Side-chain substitutions in a minibinder designed against Belliella ParE

The surface covered by the binder was formed by two helices and a short strand of the plasmid stabilization system protein ParE from Belliella. It combined aromatic and aliphatic side chains with polar ones, several of them acidic. All complexes were computer models, and every binding outcome was predicted from them rather than measured.

Target sequence: MNYKVVWTEEAEISLSEVIDYLDKKWYQKQVLRFLEKLDKTISIVRETPLIYPEFGPLKVRRALINKQTSLFFKIEKDDIIILSVRDNKRSPRF

Starting binder, 88 residues: MEFVRRLIKAIKIIIKIKKKIKKLKKAGDEEVIEEILNSEDVEELFRVLKNATPTAVRAVRSFALAGEVSEYLAEVMDEVERRRREAA

The predicted pose of the binder on its target:
């Protein structure tokens, strides 16, 4: 199955907030490392999205990016819809 | 171009531009901003961001303004956004 990855505006904003946080707390090379890890995570999700269990009433799925951050997505037909990128200590508003 | 891959490309270019700015300043160059704004790196950054969402451009700008040589990167991002408006 070849899923297309689609980012919502809210997901783009949530990623930008993670980048802003990393810029303020860490050296800028940490931002690039994080984004490269996120790209790899998205590639894995795209290949086998169904291995990630659904959570909550909106059937959202979660993939860990690292110890601190997660990618939240859902599957619609042939699309993987990226819903948010969030700190693991914060619950998304889904 | 996928959202994350566009960000990675833009950020790599910004890091290269920051290194060039620091090198020119260390050499005592008096025309640093003019040389940077006319560089191939700024043109490449514009091409990467030309069709990006406003959110992507804002994220790249926030990264560019963090840390070293932020006053120069503010001018770089203003120029890229100006070129985007002209191309629209």
């Amino acid at each position: 199955m070849n899923y297309k990855v689609v980012w919502t505006e809210e997901a783009e904003i949530s990623l930008s907030e993670v980048i802003d946080y990393l810029d303020k707390k860490w050296y800028q090379k940490q931002v690039l490392r994080f984004l490269e890890k996120l790209d790899k995570t998205i590639s894995i999700v795209r290949e086998t999205p169904l291995i990630y269990p659904e959570f909550g009433p909106l059937k959202v799925r979660r993939a860990l990016i690292n110890k601190q951050t997660s990618l939240f997505f859902k599957i619609e037909k042939d699309d993987i819809i990226i819903l948010s990128v969030r700190d693991n200590k914060r619950s998304p508003r889904f | 171009m996928e959202f994350v891959r566009r960000l990675i490309k833009a950020i790599k270019i910004i890091i290269k531009i920051k290194k060039k700015i620091k090198k020119l300043k260390k050499a005592g160059d008096e025309e640093v901003i003019e040389e940077i704004l006319n560089s191939e790196d700024v043109e490449e950054l514009f091409r990467v961001l030309k069709n990006a969402t406003p959110t992507a451009v804002r994220a790249v700008r926030s990264f560019a303004l963090a840390g070293e040589v932020s006053e120069y990167l503010a001018e770089v991002m203003d120029e890229v956004e100006r070129r985007r408006r002209e191309a629209a």

In the starting model, the binder's first helix lay against target Trp7, Leu15 and the stretch from Leu32 to Asp39. Its fourth helix and the preceding loop ran from target Glu12 to Val31. Each variant was built on, and compared with, the best design so far, termed the template. Substituted positions always belong to the binder, and the partners they contact belong to the target.

1. Val4Ala/Ala66Ser improved the modelled interface. In the first helix, Val4 had packed against target Trp7, Leu38 and Asp39, whereas alanine retained only Leu38. In the fourth, Ser66 kept the backbone hydrogen bond to Gln28 and replaced packing on Asp23 with a hydrogen bond. Binder Glu2 and Leu7 also gained packing on Trp7 and Leu15, respectively, perhaps because the smaller alanine let the helix settle. Both substitutions were carried into the new template.

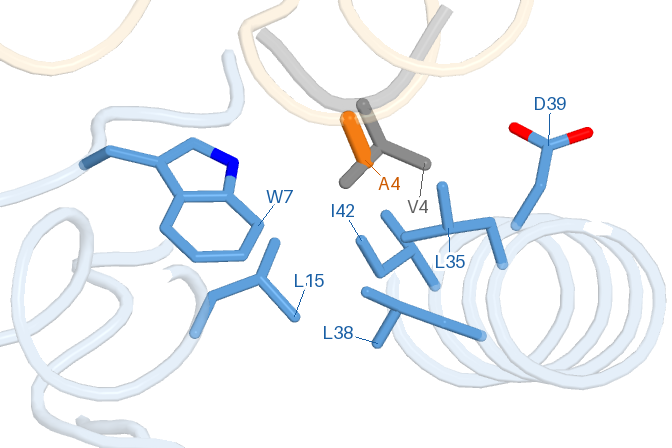
Val4Ala near target Trp7, Leu38 and Asp39, with the old side chain in gray, the new one in orange and target residues in blue. Each close-up shows one of several predicted models, with close polar atoms joined by dashes; a bond that most other predictions lack is treated as absent in the text.

2. With Leu7His/Ser62Thr, the modelled interface deteriorated sharply. Leu7 had rested on target Leu15 and Ser62 had hydrogen-bonded to Asp20, but the variant could not be placed reliably on the target. A polar imidazole may have suited the leucine surface poorly, although the added methyl group at position 62 could also have interfered.

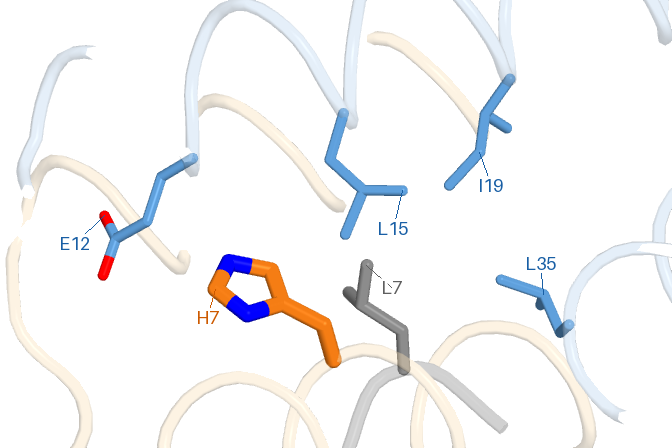
Leu7His with target Leu15, Ile19 and Leu35.

3. Glu2Gln/Ala59Asn caused a large deterioration in the modelled interface. Glu2, just before the first helix, had packed on target Val5 and Trp7 and hydrogen-bonded to the latter. Glutamine removed a like-charge approach to Asp39 but only grazed the target. Asn59 packed on Ser16, which alanine had scarcely reached, while binder Thr53 lost its packing on Glu12. The contacts of Glu2 may have been worth more than its repulsion cost.

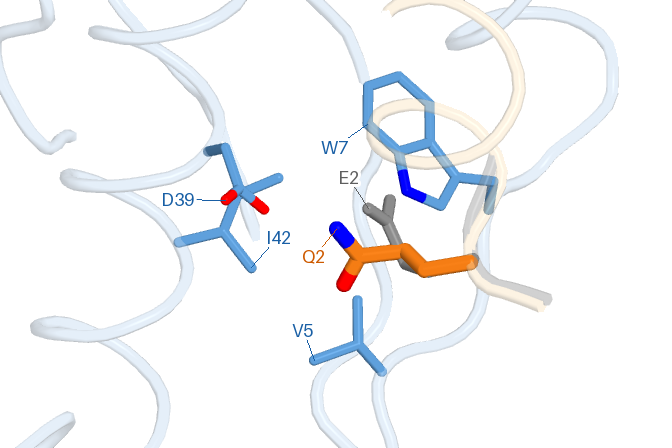
Glu2Gln with target Val5, Trp7 and Asp39.

4. Arg5Gln/Lys12Arg left the modelled interface essentially unchanged, and the template was retained. Gln5 offered target Asp39 a hydrogen bond in place of arginine's packing and salt bridge. Arg12 reproduced both roles of lysine, lying against Leu32 and pairing with Glu36, as might be expected of another long, positively charged side chain.

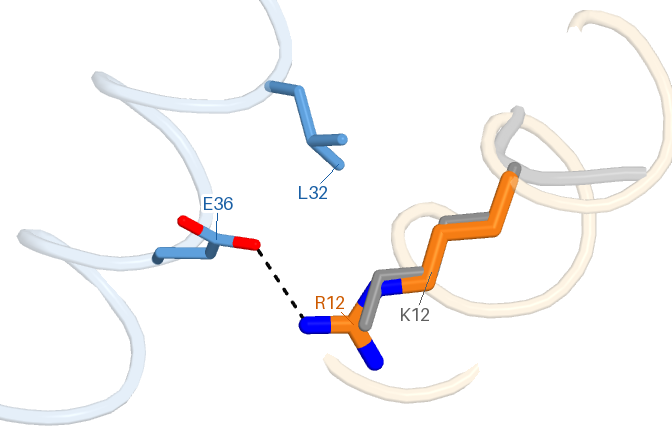
Lys12Arg with target Leu32 and Glu36.

5. The pair Phe3Val/Ala4Leu made the modelled interface much worse. Phe3, at the start of the first helix, had spanned target Trp7, Glu12 and Leu15, and valine fell short of Leu15. Leu4 reached Leu35 and Asp39 in addition to Leu38, yet binder Glu2 lost its packing on Trp7 and Ile8 its packing on Glu36. Moving bulk from position 3 to position 4 may have disturbed the seating of the helix.

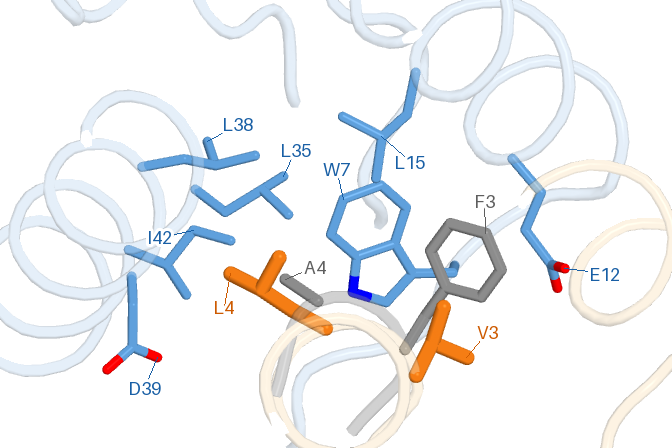
Phe3Val/Ala4Leu with target Trp7, Leu15, Leu35 and Leu38.

6. Lys18Ser/Ala59Ile produced an improvement in the modelled interface. Ser18 gave up lysine's hydrogen bond to target Gln28 and found no stable partner. Ile59, in the fourth helix, packed on Ser16 and Ile19, plausibly filling space that alanine had left open. Elsewhere, binder Arg5 gained a hydrogen bond to Ser43, Leu7 shifted from Leu15 to Leu35, and Ser66 packed on Tyr27. Isoleucine seemed the likelier contributor, though it was not tested alone. This variant, with both substitutions, became the template.

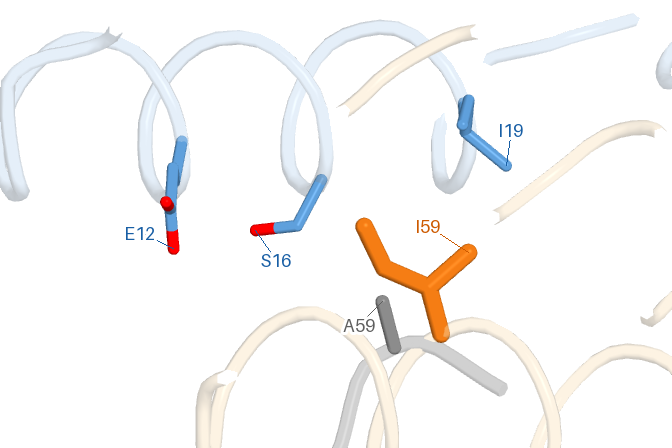
Ala59Ile with target Glu12, Ser16 and Ile19.

7. After Lys12Asn/Phe63Asp, the modelled interface deteriorated severely. Asn12 lost the salt bridge to target Glu36 and hardly reached Leu32. In the fourth helix, Phe63 had packed on Gln28 and Val31, with a backbone hydrogen bond to Gln28. Aspartate still engaged Gln28 but left Val31 and brought negative charge close to Asp23. A new salt bridge between binder Arg58 and target Asp20 evidently did not compensate.

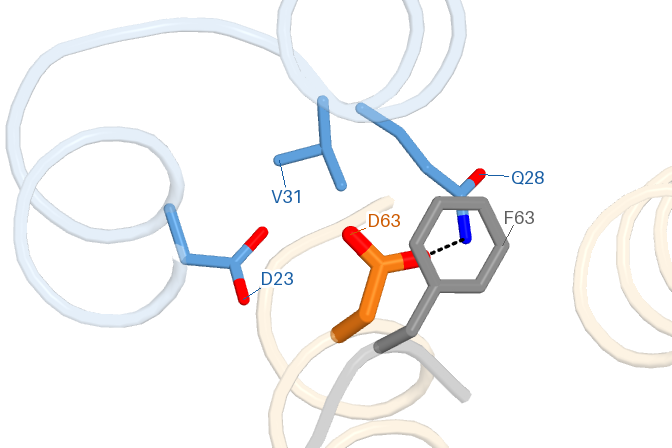
Phe63Asp with target Asp23, Gln28 and Val31.

8. Phe3Arg/Leu7Met led to a major deterioration of the modelled interface, with no dependable binding geometry. The template's Phe3 had covered target Trp7, Glu12 and Leu15, and its Leu7 had met Leu35. Methionine preserved nonpolar character, so the charged arginine beside tryptophan and leucine was the more probable cause.

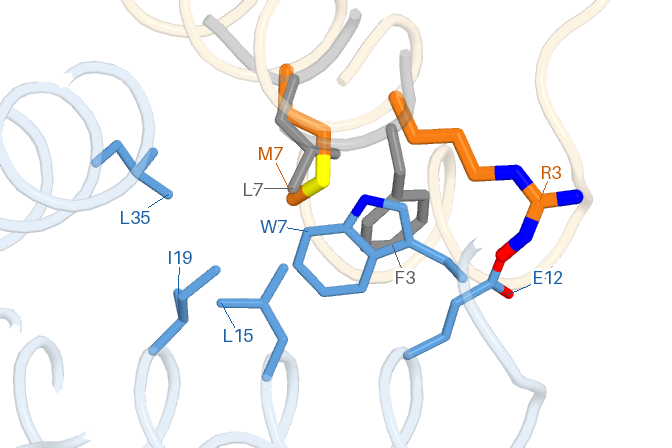
Phe3Arg/Leu7Met with target Trp7, Glu12, Leu15 and Leu35.

9. Phe3Arg/Gly67His also left the modelled interface far poorer, and the binder's position was again uncertain. Gly67, in the loop after the fourth helix, had only brushed target Gln28. Histidine could have crowded that loop, but the recurrence with a different companion substitution pointed to Arg3, despite its potential to pair with Glu12.

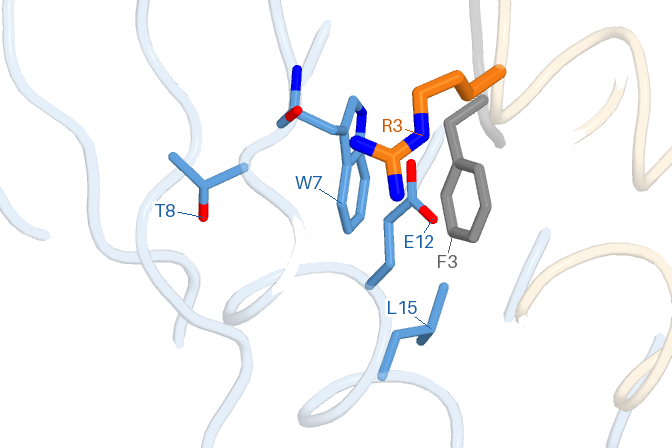
Phe3Arg in the variant laid onto the template's pose, with target Trp7, Glu12 and Leu15.

10. The modelled interface responded to Phe3Tyr/Ile8Asp with a steep deterioration. Tyr3 kept the packing of phenylalanine and added a hydrogen bond to target Glu12. Ile8, in the first helix, had packed on Leu35, Glu36 and Asp39, whereas aspartate retained only Leu35 and placed its charge near Glu36. Binder Glu2 also lost its hold on Val5 and Trp7. A carboxylate at this leucine-and-acid surface appeared the more damaging change.

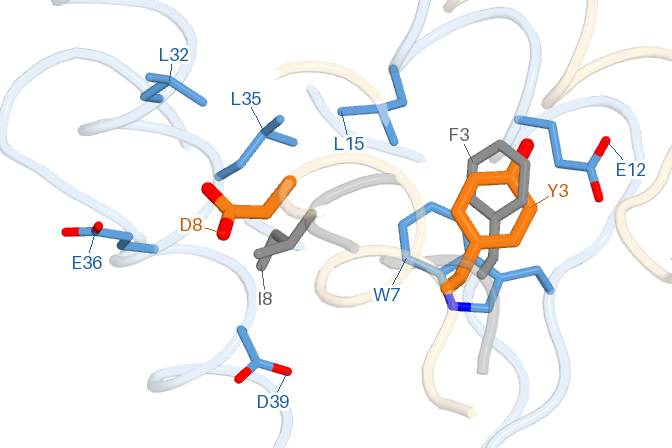
Phe3Tyr/Ile8Asp with target Trp7, Glu12, Leu35 and Glu36.

11. Under Ile59Ser/Gly67Tyr, the modelled interface deteriorated. Ser59 hydrogen-bonded to target Ser16 but gave up the packing on Ser16 and Ile19. Tyr67 lay against Gln28, while binder Phe63 lost its backbone hydrogen bond to that residue. Either the loss of nonpolar bulk at position 59 or the replacement of a flexible loop glycine could have been responsible.

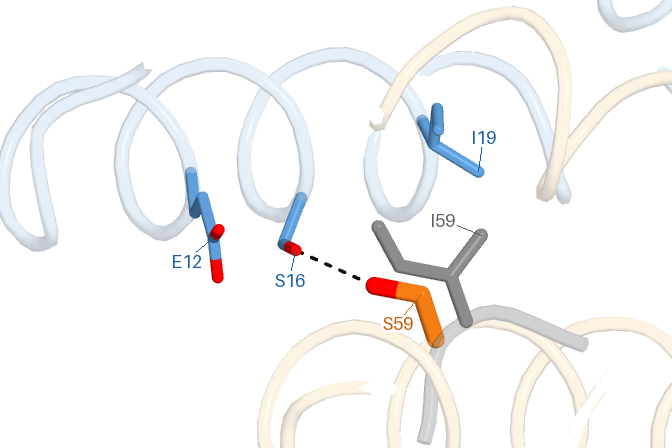
Ile59Ser with target Ser16 and Ile19.

12. Glu2Met/Lys12Phe worsened the modelled interface greatly. Met2 lost the hydrogen bond to target Trp7 and made only glancing contact with Val5 and Arg46. Phe12 had no consistent partner, forfeiting both the packing on Leu32 and the salt bridge to Glu36. Nonpolar side chains thus failed to reproduce the contacts of either charged residue.

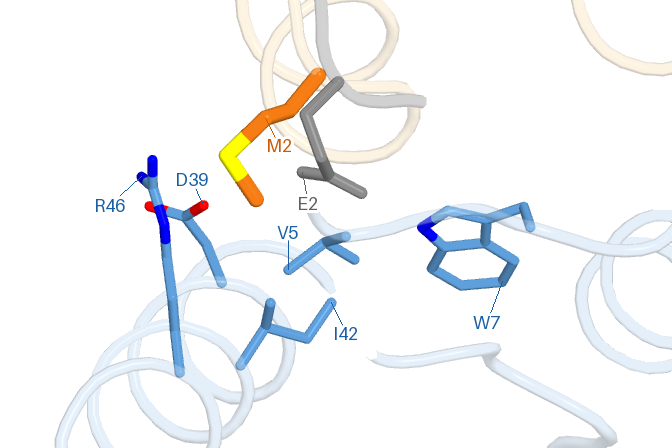
Glu2Met with target Val5, Trp7 and Arg46.

13. A pronounced deterioration of the modelled interface followed Thr53Asn/Thr55Asn. Both threonines, at the start of the fourth helix, had packed on target Glu12, and Thr53 had also hydrogen-bonded to it. Both asparagines formed hydrogen bonds to Glu12, but position 53 no longer packed there, and binder Ser66 left Tyr27. These modest contact changes did not explain the size of the effect.

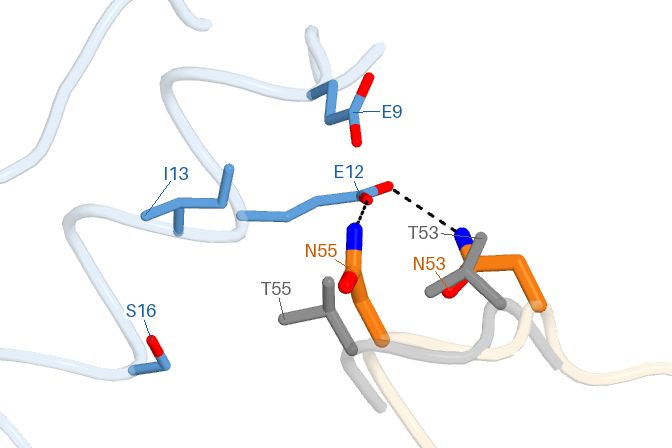
Thr53Asn/Thr55Asn with target Glu9, Glu12 and Ile13.

14. With Phe3Tyr/Arg5Lys, the modelled interface deteriorated. Tyr3 again preserved the ring's packing and hydrogen-bonded to target Glu12. Lys5 kept the salt bridge to Asp39 and packed against it, but lacked the hydrogen bond that arginine's broader guanidinium group had made to Ser43. Binder Glu2 also lost Val5. The decline was smaller than in variant 10, consistent with Asp8 having done much of the harm there.

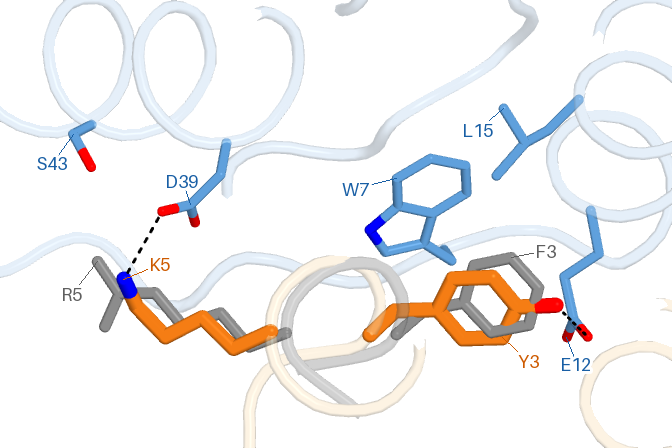
Phe3Tyr/Arg5Lys with target Trp7, Glu12, Asp39 and Ser43.

15. Glu2Asp/Ile59Ala gave a poorer modelled interface. Aspartate, one methylene shorter than glutamate, lost target Val5 and Trp7 while remaining near the like-charged Asp39. Restoring Ala59 removed the packing on Ile19 and left only marginal contact with Ser16. Both positions appeared to need their reach, although their effects could not be separated.

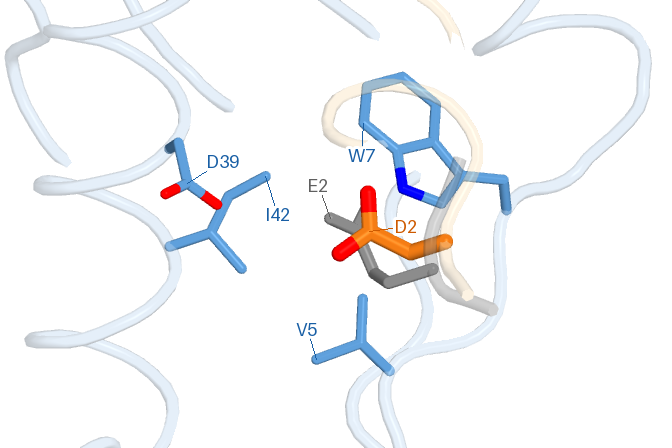
Glu2Asp with target Val5, Trp7 and Asp39.

16. Thr53Asn/Phe63Tyr brought a marked deterioration in the modelled interface. Tyr63 preserved the backbone hydrogen bond to target Gln28 and the packing on Gln28 and Val31. Asn53 hydrogen-bonded to Glu12 without packing on it, as in variant 13. The shared substitution suggested a role for threonine's branched shape, but the contacts explained little, and a penalty for the tyrosine hydroxyl remained possible.

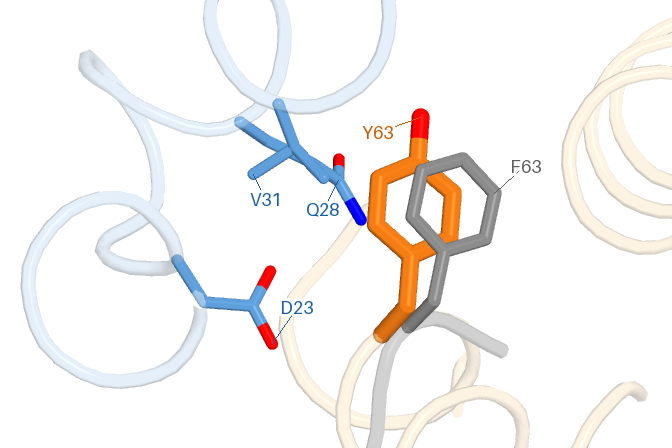
Phe63Tyr with target Asp23, Gln28 and Val31.

17. On introducing Lys12Arg/Phe63Lys, the modelled interface deteriorated strongly. Arg12 maintained the contacts with target Leu32 and Glu36. Lys63 packed on Val31 and Asp23 and formed a salt bridge with the latter, but lost Gln28, while binder Ser66 lost Tyr27. Since Arg12 had appeared tolerable in variant 4, removal of the aromatic ring was the likelier cause.

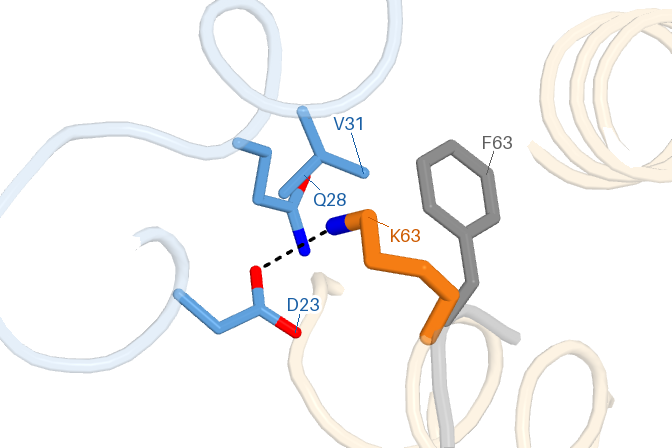
Phe63Lys with target Asp23, Gln28 and Val31.

The best design overall was variant 6, carrying Val4Ala/Lys18Ser/Ala59Ile/Ala66Ser. Its interface was modelled with confidence and was predicted to be far better than that of the starting binder.

Final sequence: MEFARRLIKAIKIIIKISKKIKKLKKAGDEEVIEEILNSEDVEELFRVLKNATPTAVRIVRSFALSGEVSEYLAEVMDEVERRRREAA

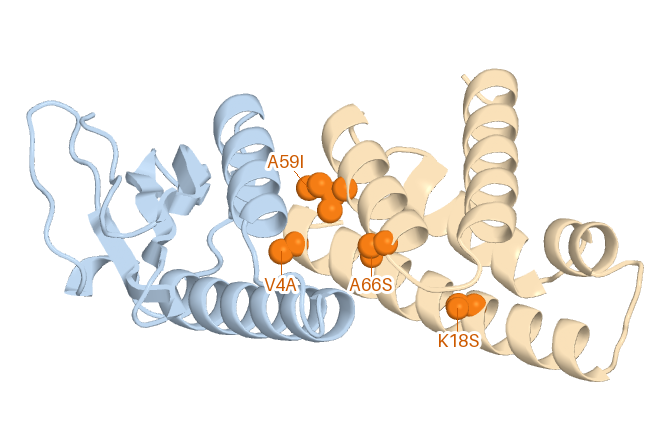
The final complex, with the target in pale blue, the binder in pale orange and side chains that differ from the start as orange spheres.

Because substitutions came in pairs, preferences at single positions remained inferences. The predictions favored a nonpolar centre to the interface: binder Phe3 against target Trp7 and Leu15, Leu7 and Ile8 against Leu35, Ile59 against Ser16 and Ile19, and Phe63 against Gln28 and Val31. A small side chain at position 4, facing Leu38, accompanied this arrangement.

Around that centre, the predictions favored polar residues of suitable length and shape. These were binder Glu2 for target Val5 and Trp7, Arg5 for Asp39 and Ser43, lysine or arginine at position 12 for Leu32 and Glu36, threonines at 53 and 55 for Glu12, and Ser66 for Tyr27 and Gln28. The changes to avoid, on this evidence, were charge at positions 3, 8 and 63, loss of bulk at 3 and 59, and replacement of Glu2 or Thr53. New hydrogen bonds and salt bridges did not rescue the variants that surrendered this packing.